Designing a minibinder for a phage head-tail adaptor

The target is a phage head-tail adaptor from Bacillota.

Target sequence: MKIGKMDKRIILQKPELISDGAGGYKPAGANKFVDAGTVWAEFKTPKFSTQEVAGAVASVGIREIKIWYRADVVKGWRVLYGSDKLSVNHVYHIGRNETFLVVKEMVK

Starting minibinder: MSKEEKRKELEKFIEDFKKVKSALYGLLYDMFKNIADLYVEDGYSLEEQKIMARESAEEIIPNAKAYGKSKEELRKIVNKHVEEFIKLLELLQ

Structure prediction before any mutation:
């Protein structure tokens, strides 16, 4: 039985951005990411929720990953764990100690 | 020093970080507590814990502004505490 501890190694990736020609930025492509750090992580036990959005997907497991605090990771980033690719759907912080990534498996 | 006294010394080192009202020291408390618990509760090796401690220290350096420090200043402070933590872990062997 595996108890959630920060003993997993993951790679964080941020979307590659390119100039939009007007002083801003846009994604370089749907699957274009750059590495943004390899960090220790804890995979939390999935939780199940029934909500109007979740009800459309039935009872879907929501997976969270805990890492040490960092301010730069946001929705749209990607996590690599072995061969698994996980999209970051939401990020929240506990103080300046821990950052939680709410992730969804990307198919394939 | 007995095995139990060495364990209490490690616990005191970790708990002392809670005595300082500091975002950095709060993080260090959580970090060292996590690693120490892996050693005691889950049977991770000393070498695994040392690697984890040093890597965890490096992971937070890019975020030095969050603690009001330069990256160089943060690295010096954090690595000092990490090496002290590691020495205490080594005594438990």
């Amino acid at each position: 039985m595996k108890i959630g501890k920060m003993d997993k190694r993951i790679i964080l990736q941020k979307p590659e951005l390119i100039s939009d020609g007007a002083g801003g930025y846009k994604p370089a492509g749907a699957n274009k990411f750059v590495d943004a750090g390899t960090v220790w992580a804890e995979f939390k036990t999935p939780k199940f929720s029934t909500q109007e959005v979740a009800g459309a997907v039935a009872s879907v497991g929501i997976r969270e990953i805990k890492i040490w605090y960092r301010a730069d990771v946001v929705k749209g980033w990607r996590v690599l764990y072995g061969s698994d690719k996980l999209s970051v759907n939401h990020v929240y912080h506990i103080g300046r100690n821990e950052t939680f990534l709410v992730v969804k498996e990307m198919v394939k | 020093m007995s095995k139990e006294e060495k364990r209490k010394e490690l616990e005191k080192f970790i708990e002392d970080f809670k005595k300082v009202k500091s975002a950095l020291y709060g993080l260090l408390y959580d970090m060292f507590k996590n690693i120490a618990d892996l050693y005691v509760e889950d049977g991770y090796s000393l070498e695994e814990q040392k690697i984890m401690a040093r890597e965890s220290a490096e992971e937070i350096i890019p975020n030095a502004k969050a603690y009001g420090k330069s990256k160089e200043e943060l690295r010096k402070i954090v690595n000092k505490h990490v090496e002290e933590f590691i020495k205490l872990l080594e005594l438990l062997q």

Every structure and binding effect described here comes from computational prediction, not from measurement.

The first candidate is Asp30Lys, in the binder's second helix. Asp30 rests against target Trp68 and hydrogen-bonds to Asn97, close to the like charge of Glu98. Predicted affinity rises. Lys30 lies against Trp68 and Asn97 and forms a salt bridge with Glu98. Turning repulsion into attraction probably outweighs the contacts lost at binder Gly26 and Leu27. This becomes the working design.

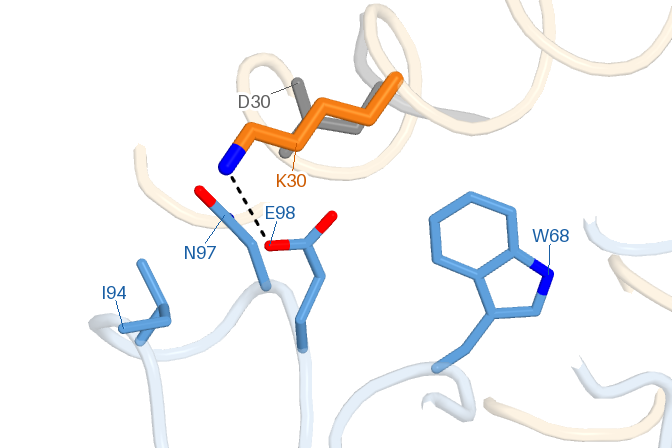
Asp30Lys beside target Trp68, Asn97 and Glu98, with the old side chain gray, the new one orange and target residues blue. Here and below, any dashes link polar atoms that lie close in one sampled model; the discussion ignores those that don't recur across predictions.

Next, Met31Ile is paired with Asn63Leu. Met31, in the second helix, touches target Trp68, while the loop residue Asn63 touches target Tyr69. The pair is predicted to weaken binding and is dropped. Ile31 still meets Trp68, and Leu63 reaches Arg70 as well as Tyr69. The contacts do not explain the decline, and neither replacement can be singled out.

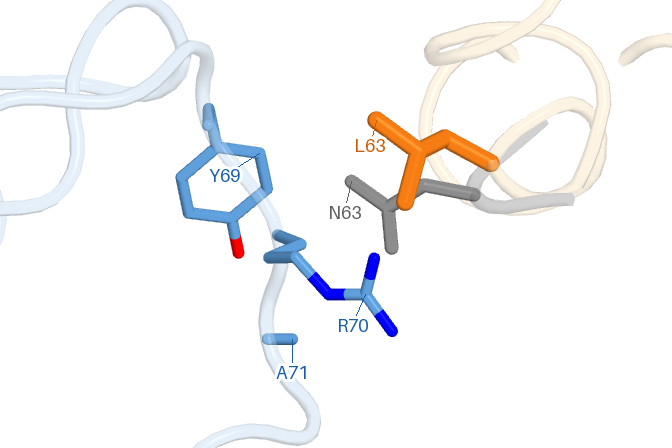
Asn63Leu with target Tyr69, Arg70 and Ala71.

Ala23Tyr and Leu27Tyr put aromatic rings on the second helix. Ala23 sits against target Arg96 and uses its backbone to hydrogen-bond to Asn97, which binder Leu27 also touches. Predicted affinity falls sharply, and the binder can no longer be placed reliably on the target. One or both rings may be too bulky for this patch, and neither is kept.

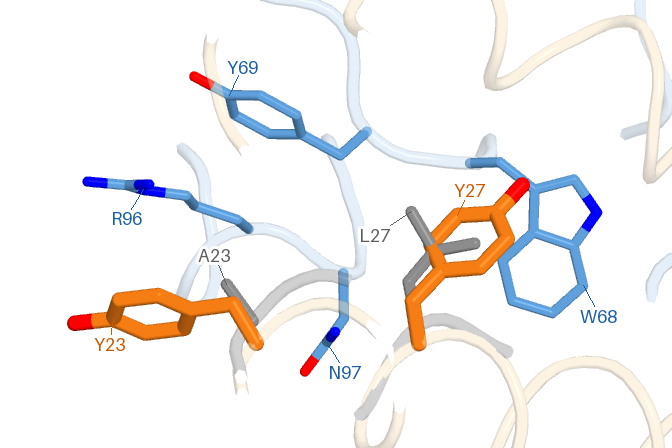
Ala23Tyr and Leu27Tyr near target Trp68, Tyr69, Arg96 and Asn97.

Glu59Leu changes the third helix, where Glu59 forms a salt bridge with target Arg9, touches Val39 and hydrogen-bonds to the backbone of Trp40. The replacement is predicted to be strongly deleterious. Leucine retains only the Val39 contact, and a new salt bridge from binder Asp37 to target Lys5 does not compensate. The likely cost is the missing carboxylate, which served both a positive charge and a backbone donor. Glu59 stays.

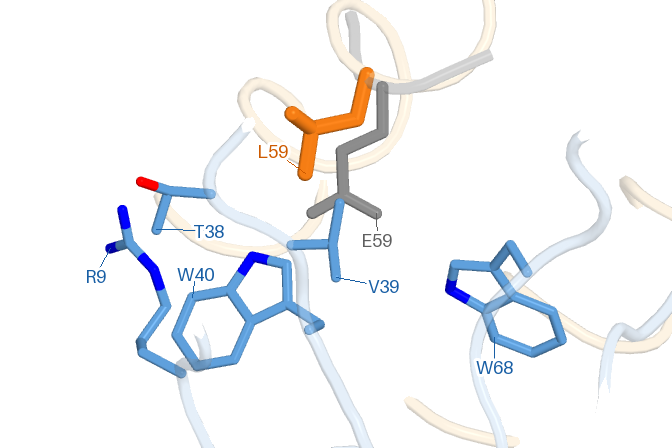
Glu59Leu among target Arg9, Val39 and Trp40.

Lys8Glu reverses a charge in the first helix, at a position with no lasting target contact. It is predicted to be neutral and is not adopted. Glu8 does not engage the target either, which probably explains the indifference, although binder Lys30 now touches target Ile3 and binder Glu41 pairs with target Lys2.

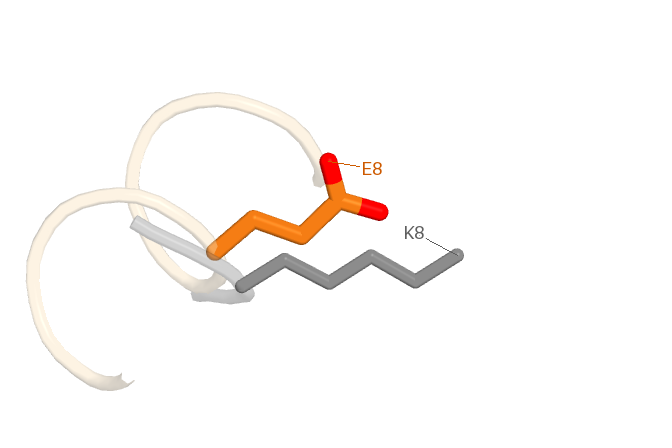
Lys8Glu, with no target residue near enough to show.

Another candidate combines Leu27Tyr with Glu59Lys. Leu27 contacts target Asn97, and Glu59 engages target Arg9, Val39 and Trp40. The combination is predicted to destabilize the complex greatly, leaving no trustworthy bound arrangement, and it is discarded. Lysine could repel Arg9 and tyrosine could crowd its surroundings, but their effects cannot be separated here.

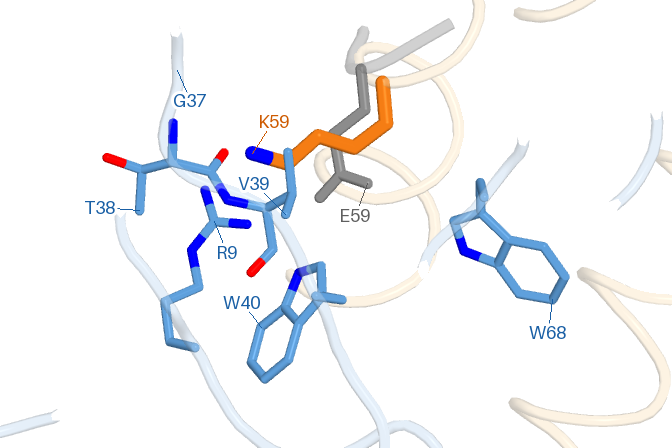
Glu59Lys overlaid on the earlier design's pose, near target Arg9, Val39 and Trp40.

Leu27Glu, on its own, puts an acid in place of the leucine beside target Asn97. Predicted affinity falls steeply, and the binder's placement is too uncertain to read contacts from. A charged group may be costly to shield from water here, especially with target Glu98 nearby. The working design keeps leucine.

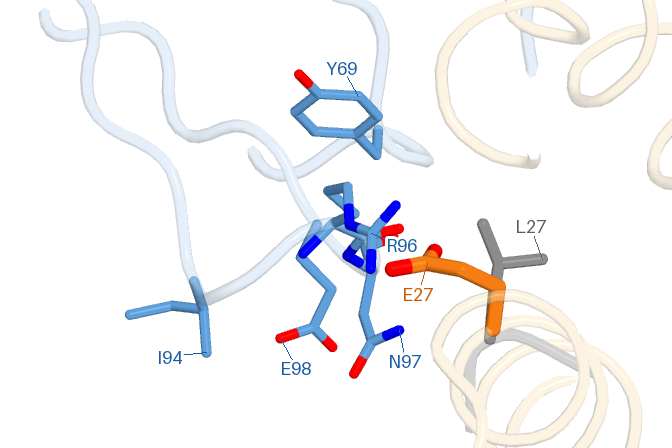
Leu27Glu overlaid on the earlier design's pose, near target Ile94, Asn97 and Glu98.

Gly26Asn adds a side chain in the second helix, where glycine only grazes target Asn97. Predicted affinity is essentially unchanged. Asn26 settles against Asn97, but binder Lys30 stops packing there, so one contact may simply substitute for another. The replacement is set aside.

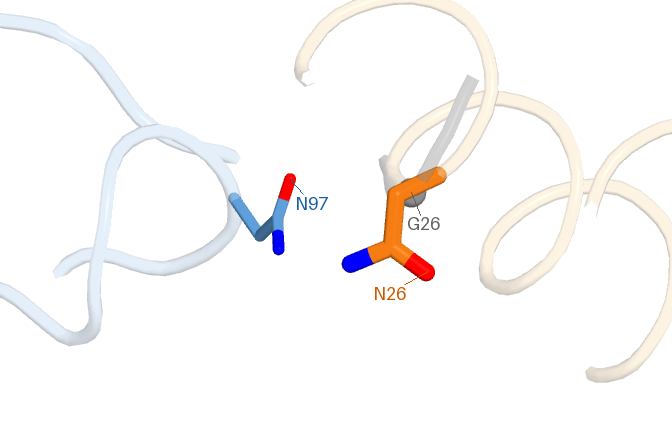
Gly26Asn next to target Asn97.

Ala23Glu and Asp42Glu arrive together, both in the second helix. Ala23 contacts target Arg96 and Asn97, whereas Asp42 just brushes target Lys5. The pair is predicted to strengthen binding. Glu23 preserves the alanine's contacts and adds a salt bridge to Arg96 and a hydrogen bond to that residue's backbone. Glu42 remains at the fringe of Lys5, and binder Leu27 regains target Trp68. The pairing with Arg96 is a plausible contributor, but neither replacement is tested alone. Both join the working design.

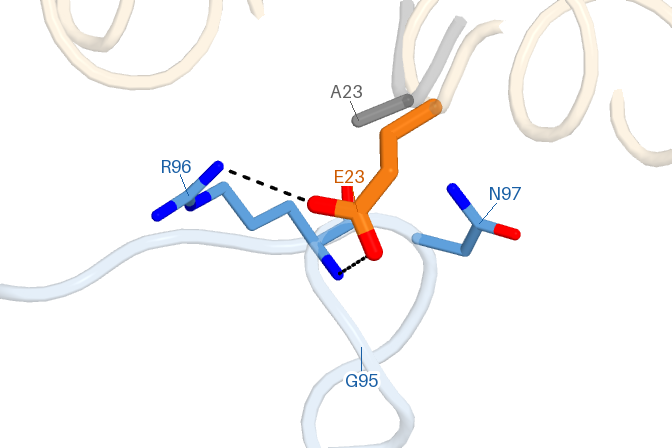
Ala23Glu with target Gly95, Arg96 and Asn97.

Leu27Ile shifts the branch point of a side chain that now touches target Trp68 and Asn97. The predicted effect is neutral. Isoleucine holds the same contacts, though binder Glu23 loses its salt bridge to target Arg96. Alongside the earlier candidates, this suggests that position 27 suits a medium-sized hydrophobic residue. Leucine is retained.

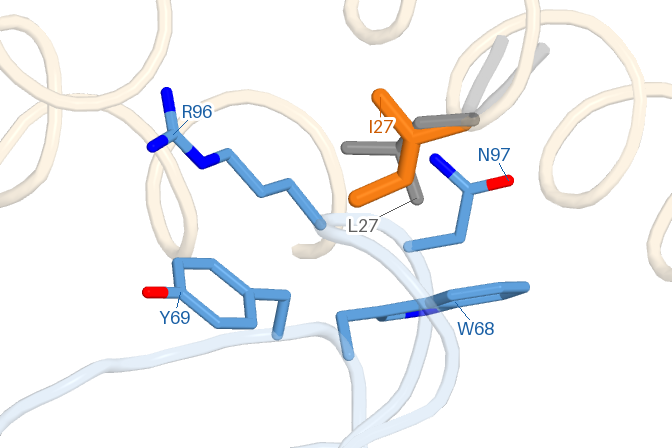
Leu27Ile near target Trp68, Tyr69, Arg96 and Asn97.

Met31Gln swaps the methionine lying on target Trp68 for a polar residue of similar length. Predicted affinity holds steady. Glutamine also lies on Trp68, so this contact apparently does not require methionine's sulfur or its full hydrophobicity. Met31 remains in the working design.

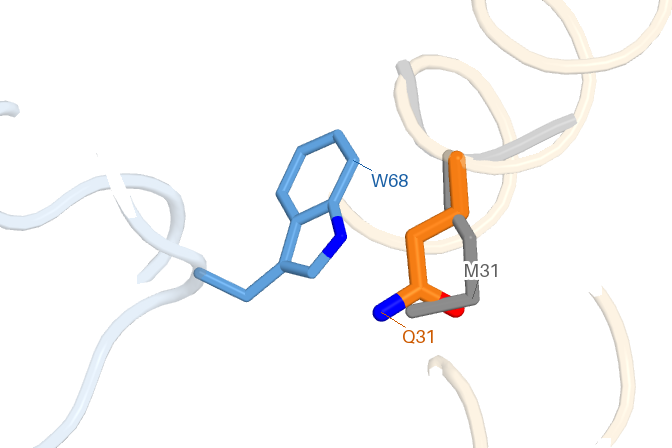
Met31Gln against target Trp68.

Asn63Phe revisits the binder's loop. In the working design, Asn63 touches target Tyr69 and Arg70 and hydrogen-bonds to the backbones of Tyr69 and Ala71. The replacement is predicted to stabilize the complex and is carried forward. Phe63 gives up those hydrogen bonds but spreads across Tyr69, Arg70, Ala71 and Asp72, and its broad ring probably repays the loss through packing.

Other contacts shift too. Binder Ala66 gains target Tyr69 and Arg96, and binder Met52 gains target Asp7. Meanwhile, binder Leu27 and Asn34 leave target Trp68, and binder Glu23 loses its salt bridge.

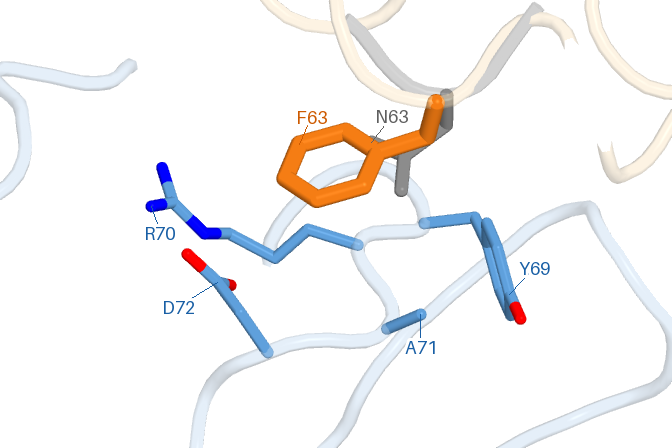
Asn63Phe alongside target Tyr69, Arg70, Ala71 and Asp72.

Asn34Gln lengthens a second-helix residue that touches target Met6 and hydrogen-bonds to its backbone. Little changes in predicted affinity. Gln34 keeps those interactions, adds a hydrogen bond to the Gly4 backbone and reaches Trp68. Contacts lost at binder Lys33, Leu38 and Phe63 may cancel the gains, and the candidate is not taken up.

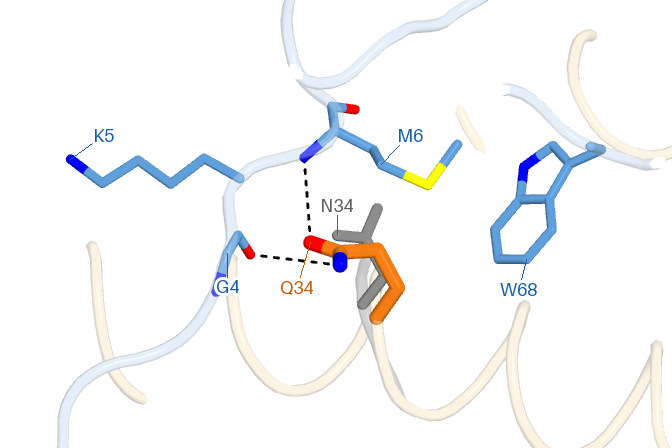
Asn34Gln with target Gly4, Met6 and Trp68.

Glu41Val replaces the second-helix glutamate that lies against target Lys2 and forms a salt bridge with it. This is predicted to be neutral. Valine hardly reaches Lys2, while binder Asn34 and Asp37 pick up target Trp68 and Lys5, respectively. The salt bridge may be worth little, as is common for those exposed to water, or the new packing may offset its loss. Glu41 stays.

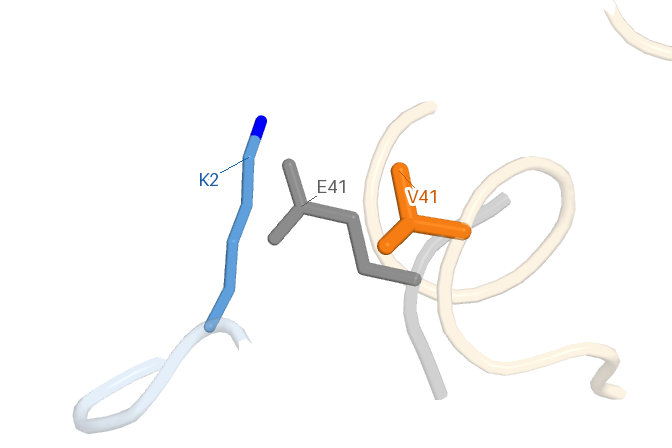
Glu41Val beside target Lys2.

Lys33Ala trims a second-helix side chain that hydrogen-bonds to the backbone of target Met1 and touches Ile3. Predicted binding is about the same, and the working design is unchanged. Alanine loses the hydrogen bond but still meets Ile3, and binder Asn34 gains target Trp68. A bond to the very end of the target chain seems dispensable.

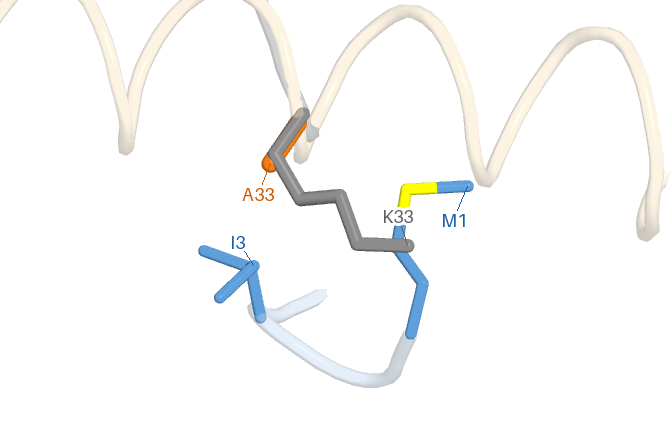
Lys33Ala near target Met1 and Ile3.

Asn34Val puts a branched, nonpolar residue where asparagine contacts target Met6 and bonds to its backbone. It is predicted to weaken binding substantially and is rejected. Valine touches Trp68 instead of Met6. Binder Lys30 and Lys33 also lose their hydrogen bonds to target Asn97 and Met1, and binder Met52 leaves target Asp7. Since glutamine is tolerated, an amide that can bond to the Met6 backbone probably matters, though valine's poor fit in helices could contribute.

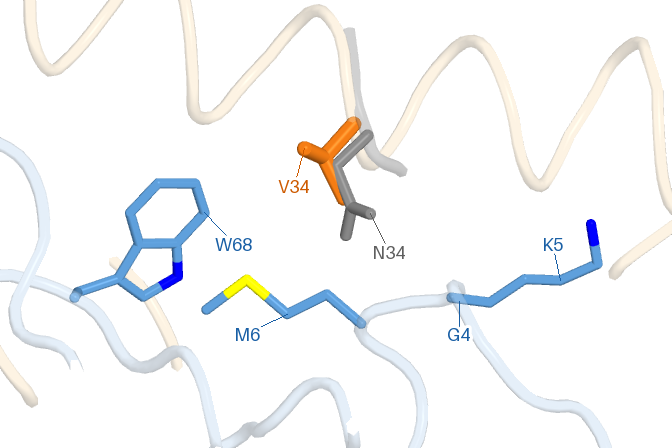
Asn34Val among target Gly4, Lys5, Met6 and Trp68.

The best design overall carries Ala23Glu, Asp30Lys, Asp42Glu and Asn63Phe. Its predicted affinity is far above that of the starting minibinder, and its interface is modelled with confidence.

Final sequence: MSKEEKRKELEKFIEDFKKVKSELYGLLYKMFKNIADLYVEEGYSLEEQKIMARESAEEIIPFAKAYGKSKEELRKIVNKHVEEFIKLLELLQ

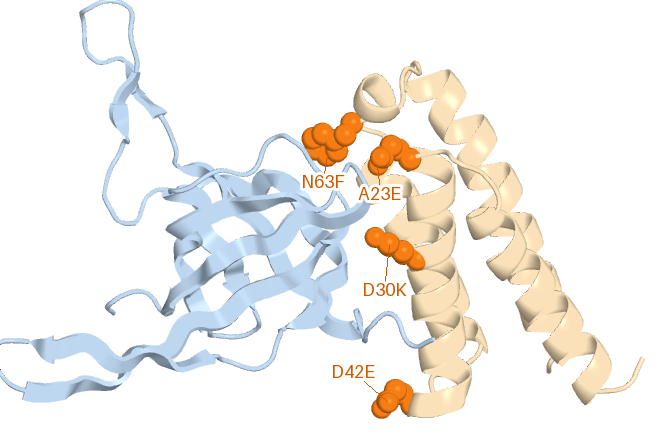
The whole final complex, with the target pale blue, the binder pale orange and side chains that differ from the start shown as orange spheres.

Against this target, the predictions favor a binder that matches local charges and hydrogen-bonds to the target's backbone. They prefer lysine to aspartate at position 30, opposite target Glu98, and glutamate at position 59, where it meets target Arg9 and the Trp40 backbone. Position 34 suits an amide, either asparagine or glutamine, that bonds to the backbone of target Met6. Glutamates at positions 23 and 42 are supported only as a pair. In the final model, the former bonds to the backbone of target Arg96 and the latter forms a salt bridge with target Lys5.

For packing, the predictions favor phenylalanine at position 63, across the target stretch from Tyr69 to Asp72. Position 27 accepts leucine or isoleucine beside target Asn97, and position 31 accepts methionine or glutamine against target Trp68. The replacements tried at positions 8, 26, 33 and 41 make little difference, so a contact gained or lost does not by itself imply a change in predicted affinity.

The predictions argue most clearly against glutamate at position 27, valine at 34 and leucine at 59. They also disfavor tyrosine at 27 combined with either tyrosine at 23 or lysine at 59, and isoleucine at 31 combined with leucine at 63, although the share of each member in those pairs remains unknown.